# Nanobody design against a DUF2849 domain-containing protein from Gammaproteobacteria

Target sequence: MKKLLVIRNQNNHYLGRHGEWLDGSHVSALFRTEHRDAALNELFETNIRDFDLRGEILECEIDKHGYPVVELINPIAAVPDAMPATERAGGEALADDNTAT

Starting nanobody (the binder), numbered sequentially along its chain: QVQLQESGGGLVQAGDSLRLSCAASGRTYSTYNSGWFRQAPGKEREFVAASALGTLYADSVKGRFTISRNNAKNTVYLQMNSLKPEDTAVYYCVALDLRPTPDPRIWRFHLYWGQGTQVTVSS

Co-folded model of the target and the binder:
Amino acid sequence: MKKLLVIRNQNNHYLGRHGEWLDGSHVSALFRTEHRDAALNELFETNIRDFDLRGEILECEIDKHGYPVVELINPIAAVPDAMPATERAGGEALADDNTAT
Amino acid sequence: QVQLQESGGGLVQAGDSLRLSCAASGRTYSTYNSGWFRQAPGKEREFVAASALGTLYADSVKGRFTISRNNAKNTVYLQMNSLKPEDTAVYYCVALDLRPTPDPRIWRFHLYWGQGTQVTVSS
Repeated sequence: MKKLLVIRNQNNHYLGRHGEWLDGSHVSALFRTEHRDAALNELFETNIRDFDLRGEILECEIDKHGYPVVELINPIAAVPDAMPATERAGGEALADDNTAT
Repeated sequence: QVQLQESGGGLVQAGDSLRLSCAASGRTYSTYNSGWFRQAPGKEREFVAASALGTLYADSVKGRFTISRNNAKNTVYLQMNSLKPEDTAVYYCVALDLRPTPDPRIWRFHLYWGQGTQVTVSS
């Protein structure tokens, strides 16, 4: 059974492929590797400026698409709302009088 | 807990060589990743070198600096050749301590920093 390594910091966020810290909701954006030494190198190159960096290197399972299976522990508060289709309902309540004159 | 102590800093002339040492004490340090950062006055701390899967160097020091280690002495070295005034900085040793947990799929890591040693390169 094939396993991948991911990196999670003290805030329960996962290292992204571009050196950012992510909540894990978009698993394709996560840094992952089969090799512990490569994970350690990535930590040195990407995040060594964080003087109090601590966390875990995790072996995770791989989903059917080849992405790491991770737990969403600490969601990032700026997760956008994905409800654009209901925006017109507000227009029906407001548009009839707002444009009268 | 890991404690790091740098030594070997000092005042040298441009073109000189200097060797920094970083001794670790406490739990384990031996084969884990270690490296060097530096901070010049008024600048952000910057990466210099690391010893991990292989050796990694900042472009500004490639060919002049060499990182090495003696695991038996729990010590990491930075050989600095052809020193320039722009190499003037406080040099920090850094170690990434990696420990197993009761879950074999999970390894905890901590990043530890030394106190720093001053290197001054005069023209």

All structures and binding outcomes here are predictions, with no measured affinities behind them.

## 1. Phe109→Gln

Binder Phe109, in CDR3, lies against target Ile7, Leu43 and the stretch from Leu53 to Ile57, pairing backbones with Gly55. With glutamine, the modelled interaction gets stronger, and this variant becomes the running best. Gln109 keeps the pairing and adds hydrogen bonds to target Asn47 and the backbone of Leu53 and Gly55. Its amide probably satisfies polar groups that the ring could only cover.

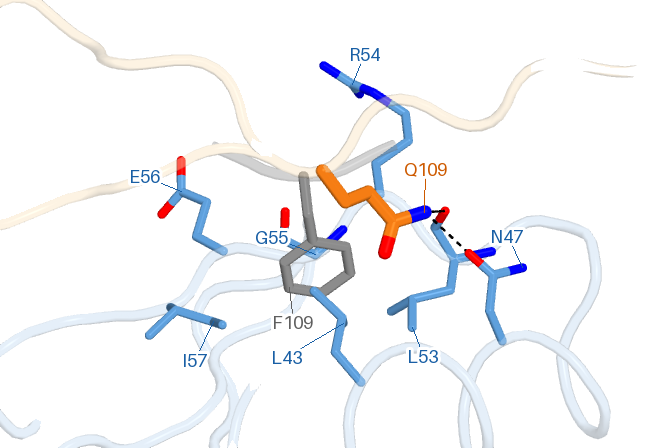
Phe109→Gln near target Asn47, Leu53 and Gly55, with the old side chain gray, the new one orange and target residues blue. Here and below, any dashes link polar atoms that lie close in one sampled model; some don't hold up in repeat predictions, and the text doesn't count them.

## 2. Leu96→Ile and Leu111→Ile

In CDR3, Leu96 contacts target Leu40, Leu43 and Phe44, while Leu111 grazes Phe44 and Asn47. The pair is computed to be unfavorable. Ile96 touches Phe44 and Asn47 but loses both leucines, and Ile111 only brushes Asn47. Branching near the backbone may limit reach, though neither mutation is tested alone.

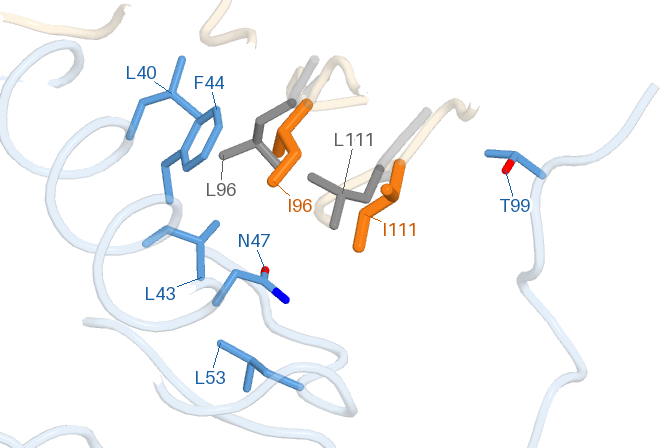
Leu96→Ile and Leu111→Ile with target Leu40, Leu43, Phe44 and Asn47.

## 3. Gly35→Pro

Gly35, in CDR1, makes only faint contact with target Phe44. Proline weakens the modelled interaction. It rests on Phe44, but binder Asn33 loses target Leu40, suggesting that the ring disturbs its neighbors.

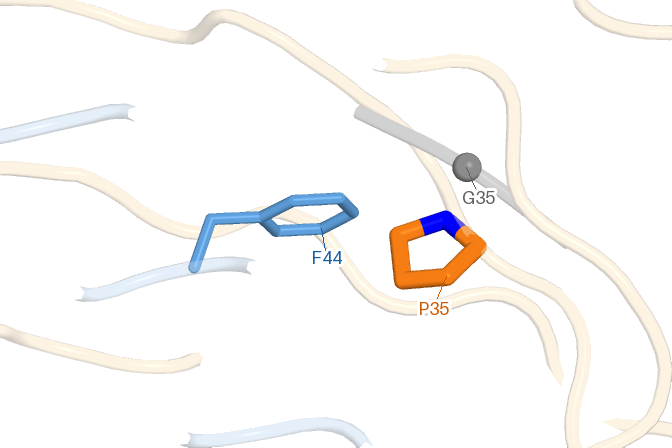
Gly35→Pro beside target Phe44.

## 4. Ala50→Ser

Ala50, in CDR2, sits against target Phe44 and Ile48. Predicted binding is essentially unchanged, and alanine stays. Serine keeps Phe44 and loses Ile48, a contact that apparently matters little here.

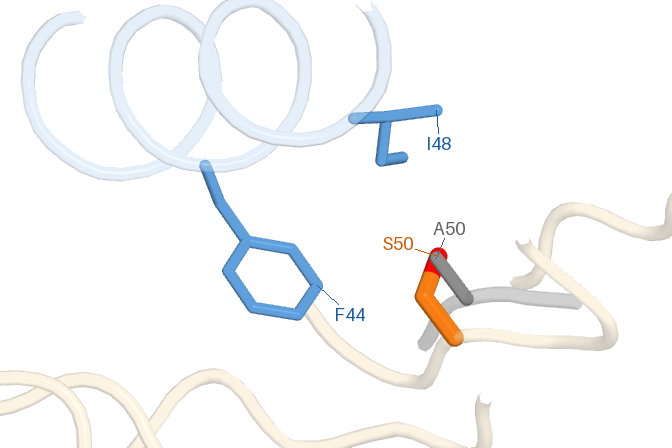
Ala50→Ser with target Phe44 and Ile48.

## 5. Ser34→Ile

Ser34, in CDR1, just skims target Phe44. The mutation is computed to be neutral and is not kept. Isoleucine makes no more contact than serine, so its bulk probably points away from the target.

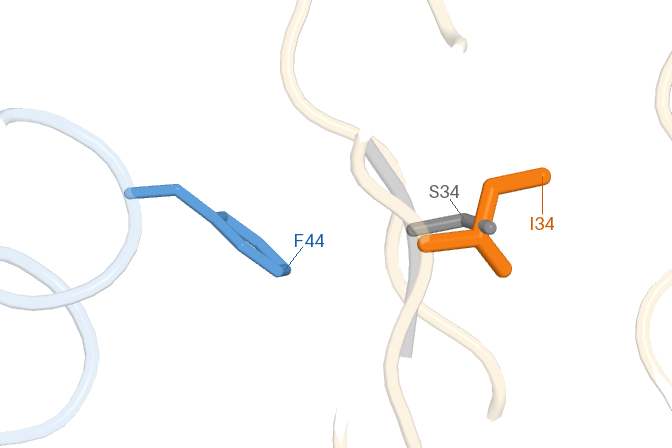
Ser34→Ile near target Phe44.

## 6. Ile106→Gln

Ile106, in CDR3, leans on target strand residues Glu56 and Leu58. The modelled interaction gets weaker. Gln106 keeps both and hydrogen-bonds to Glu56, and binder Trp107 gains contact with target Ile57, but binder Arg108 no longer packs against Glu56. A branched hydrophobic residue may support this strand pairing better.

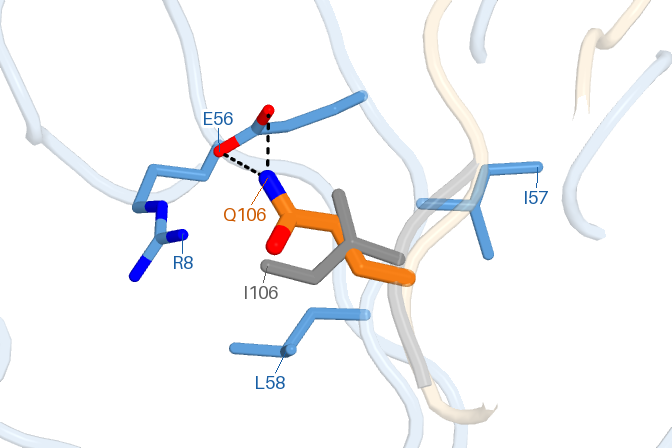
Ile106→Gln with target Glu56 and Leu58.

## 7. Asn33→Pro

Asn33, in CDR1, touches Leu40 and Phe44 on the target's helix. Proline is computed to be favorable and joins Gln109 in the running best. The contacts are the same, so they do not explain the gain. A rigid, nonpolar ring plausibly suits this hydrophobic patch better than an amide.

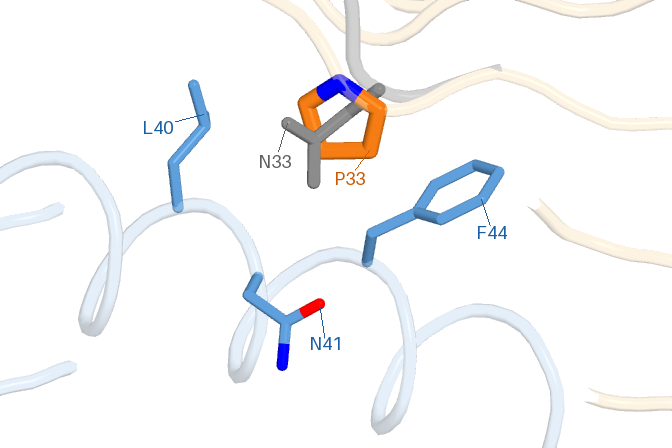
Asn33→Pro against target Leu40 and Phe44.

## 8. Gln109→Phe

Gln109 hydrogen-bonds to target Asn47 and the Leu53 and Gly55 backbone. Restoring phenylalanine, now alongside Pro33, weakens the modelled interaction. The ring contacts target Leu43 and Leu53 through Gly55 and keeps the backbone pairing, but the side-chain hydrogen bonds vanish. This supports the reading of variant 1.

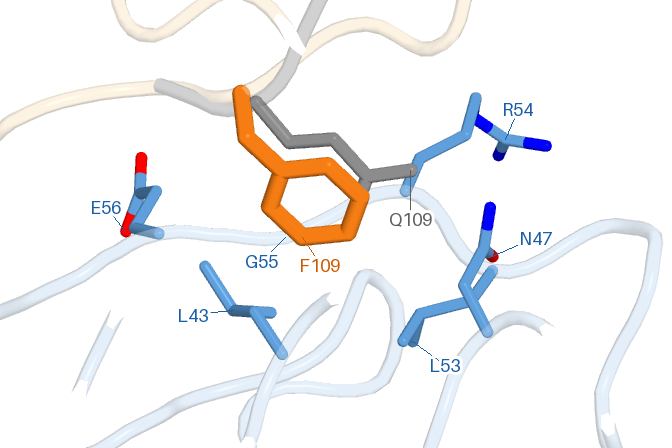
Gln109→Phe with target Leu43, Asn47, Leu53 and Gly55.

## 9. Gln109→Asp and Leu111→Val

Gln109 links target Asn47 to the Leu53 and Gly55 backbone, and Leu111 now rests on Phe44. Together the mutations are computed to be strongly unfavorable. Asp109 still bonds to Asn47 and Gly55 but misses Leu53, while Val111 leaves Phe44 and hardly reaches Asn47. Shorter side chains and a partly buried carboxylate could both contribute.

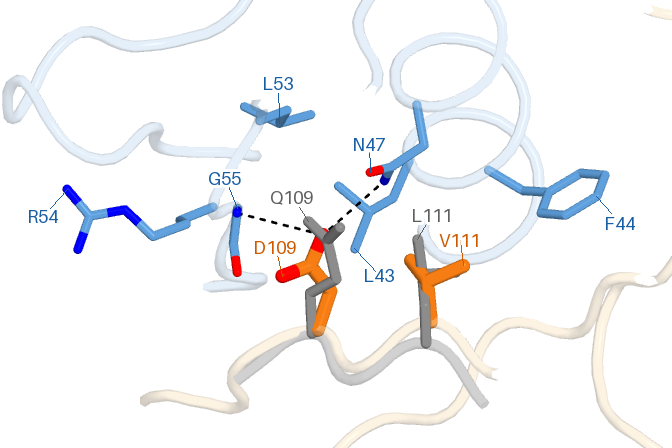
Gln109→Asp and Leu111→Val with target Phe44, Asn47, Leu53 and Gly55.

## 10. Ser34→Asn and Leu96→Asn

Ser34 grazes target Phe44, and Leu96 contacts Leu43 and Phe44. The modelled interaction gets much weaker. Asn34 remains marginal, Asn96 trades Leu43 for Leu40, and binder Gln109 loses its bond to target Leu53. An amide amid hydrophobic residues at 96 is a plausible cause, though it is not isolated.

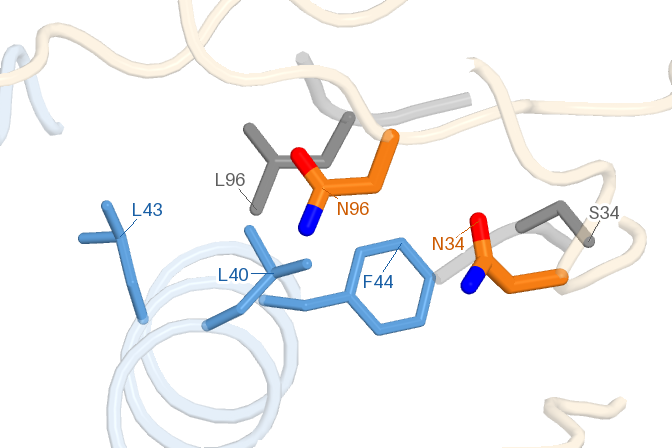
Leu96→Asn and Ser34→Asn with target Leu40, Leu43 and Phe44.

## 11. Ile106→Val

In the running best, Ile106 lies against target Glu56. Valine leaves predicted binding about level, so isoleucine stays. Val106 makes the same contact and, unlike glutamine, retains the branched hydrophobic character that seems to suit this position.

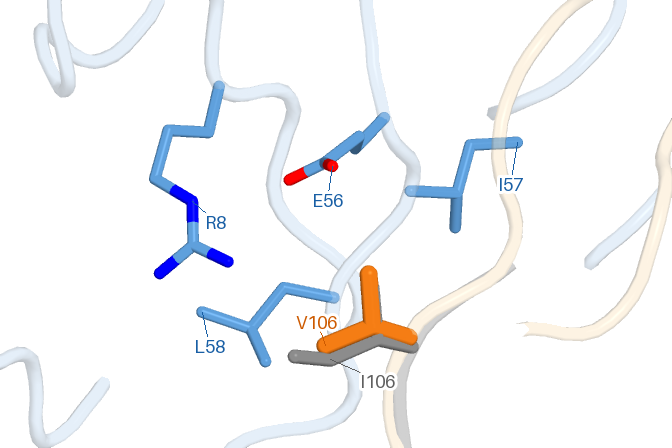
Ile106→Val beside target Glu56 and Leu58.

## 12. Ser34→Asp and Arg105→Phe

Ser34 is barely in reach of target Phe44, while Arg105, in CDR3, touches Glu59 and pairs with its backbone. This variant is computed to be unfavorable. Both new residues preserve those contacts, but binder framework Arg45 loses target Phe51. Making the binder more negative near an acidic target strand may hurt, though the mutations cannot be separated.

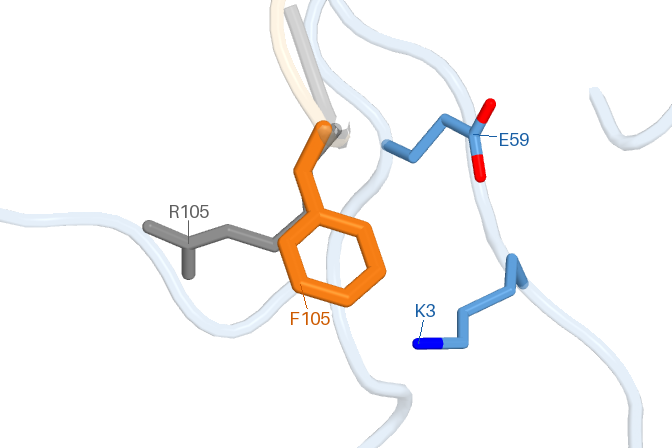
Arg105→Phe with target Lys3 and Glu59.

## 13. Gly35→Lys and Val94→Ala

Gly35 brushes target Phe44, and Val94, at the base of CDR3, packs against it. The modelled interaction weakens sharply. Lys35 reaches Phe44, while Ala94 has no consistent target contact. The pair probably replaces a useful hydrophobic contact with a crowded, charged side chain.

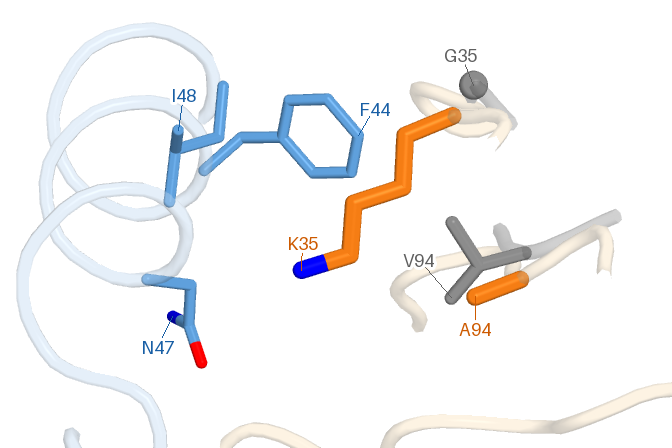
Gly35→Lys and Val94→Ala with target Phe44, Asn47 and Ile48.

## 14. Ala52→Val and Gln109→Phe

Ala52, in CDR2, touches target Asn41, and Gln109 bonds to Asn47, Leu53 and Gly55. The combination is computed to be strongly unfavorable. Val52 adds contact with Phe44, and Phe109 again lacks the side-chain hydrogen bonds. Phenylalanine alone costs less in variant 8, so valine likely adds a penalty, perhaps by crowding the helix.

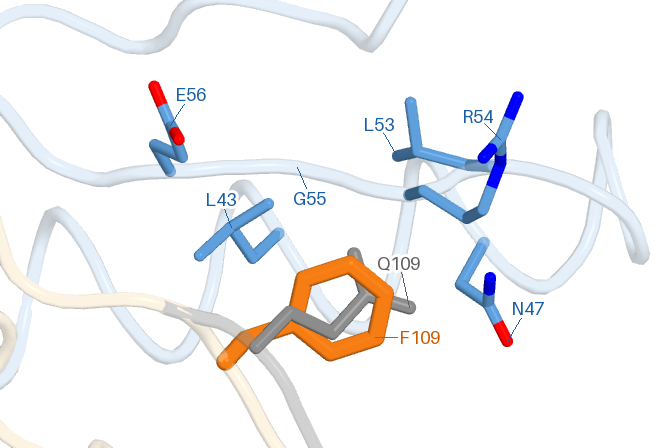
Gln109→Phe with target Asn47, Leu53 and Gly55.

## 15. Leu96→Met and Leu111→Lys

Leu96 contacts target Leu43 and Phe44, and Leu111 also rests on Phe44. The modelled interaction gets stronger, and both mutations enter the running best. Met96 spans target Leu40, Leu43, Phe44 and Asn47, while Lys111 hydrogen-bonds to Asn47 and the Phe51 backbone. Binder Leu98 gains target Arg36, and binder Ala50 loses Phe44. Long, flexible side chains seem to fit both sites, but the credit belongs to the pair.

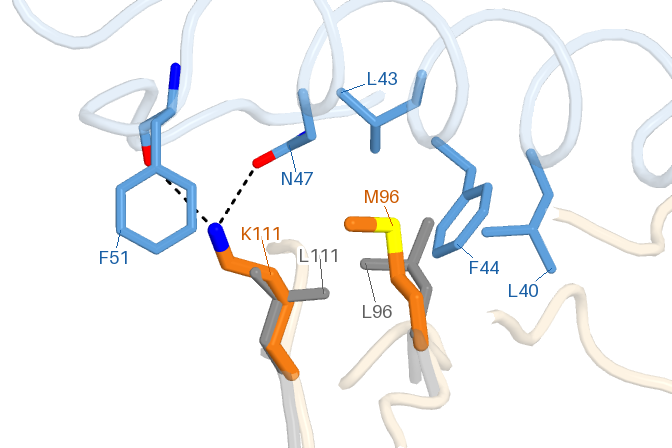
Leu96→Met and Leu111→Lys with target Leu40, Leu43, Phe44, Asn47 and Phe51.

## 16. Leu53→Ala and Leu56→Lys

In CDR2, binder Leu53 contacts target Ala38 and Asn41, with a backbone hydrogen bond to the latter, and binder Leu56 grazes Ile48. The pair is computed to be roughly neutral and is not kept. Ala53 largely disengages and Lys56 sits near the like charge of target Arg49. New contacts from binder Ala52 to target Asn41 and Glu45 may compensate.

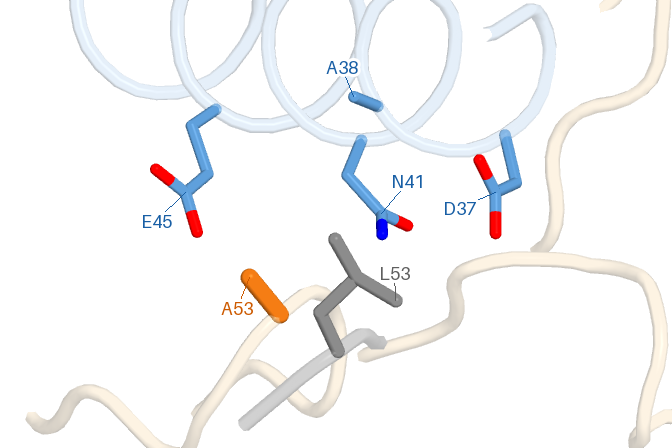
Leu53→Ala with target Ala38, Asn41 and Glu45.

## 17. Gly35→His

Gly35 sits at the edge of contact with target Phe44. With histidine, the modelled interaction gets much weaker. The ring meets target Phe51 instead, binder Pro33 loses Leu40 and Phe44, and binder Arg45 loses Phe51. CDR2 picks up target Glu45 and Ile48, consistent with a shifted pose. As with proline and lysine, there seems to be too little room.

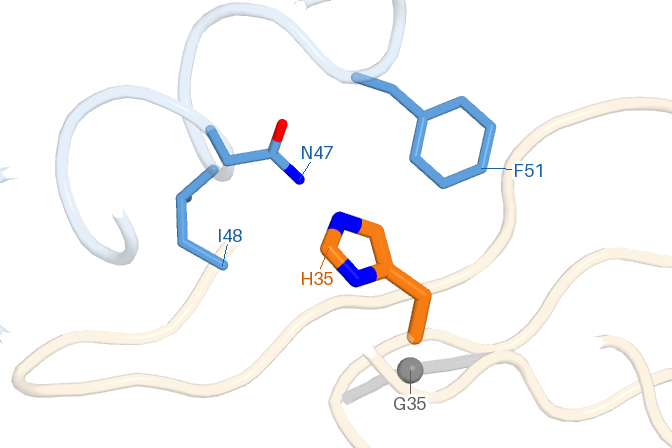
Gly35→His with target Asn47, Ile48 and Phe51, the old binder overlaid on the new pose.

## 18. Ser34→Arg and Leu98→Tyr

Ser34 skims target Phe44, and Leu98, in CDR3, nestles among Arg36, Leu40 and Ile57. The result is computed to be strongly unfavorable. Arg34 stays marginal, and Tyr98 exchanges Arg36 for Leu43. Binder Met96 loses target Leu40 and Leu43, and the bond to the target Leu53 backbone passes from Gln109 to Lys111. Tyrosine may crowd out methionine, though a role for arginine cannot be excluded.

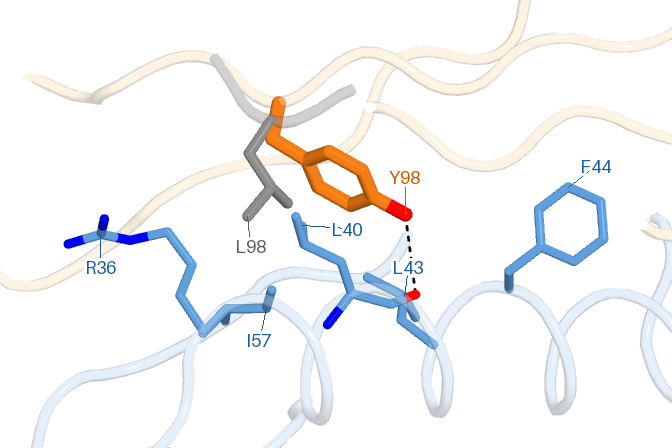
Leu98→Tyr with target Arg36, Leu40, Leu43 and Ile57.

## The resulting design

The overall best is variant 15, carrying Asn33→Pro, Leu96→Met, Phe109→Gln and Leu111→Lys. Its modelled interaction is much stronger than that of the start, and its interface is predicted with confidence.

Final sequence: QVQLQESGGGLVQAGDSLRLSCAASGRTYSTYPSGWFRQAPGKEREFVAASALGTLYADSVKGRFTISRNNAKNTVYLQMNSLKPEDTAVYYCVAMDLRPTPDPRIWRQHKYWGQGTQVTVSS

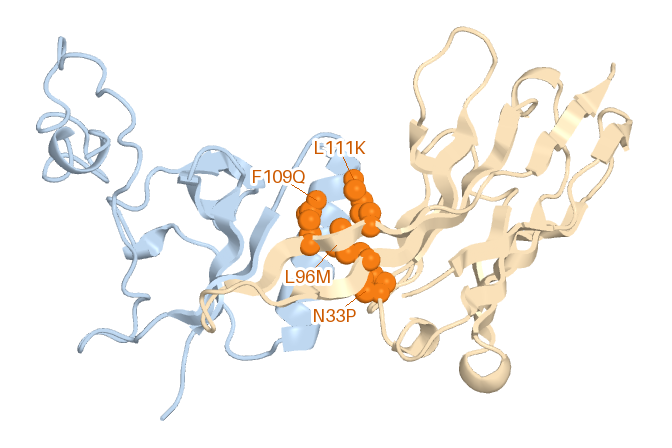
The final complex, with the target pale blue, the binder pale orange and side chains that differ from the start as orange spheres.

## What this target wants

The predictions favor nonpolar cover for the target's helix at Leu40, Leu43 and Phe44, supplied by binder Pro33, Val94, Met96 and Leu98. Framework Phe37, Arg45, Phe47 and Trp113 extend that cover to target Ile48 and Phe51.

Along the target's strand, binder residues 105, 107 and 109 pair backbones with Glu59, Ile57 and Gly55, and binder Arg108 forms a salt bridge with Glu56. Isoleucine or valine suits position 106. Target Asn47 and the nearby loop backbone favor long hydrogen-bond donors: glutamine at binder 109 and, tested only with Met96, lysine at 111.

The predictions argue against replacing binder Gly35, and against phenylalanine at 109 or glutamine at 106. On evidence from paired mutations only, they also discourage isoleucine or asparagine at 96, aspartate at 109, added bulk at 52 or 98, and trimming Val94.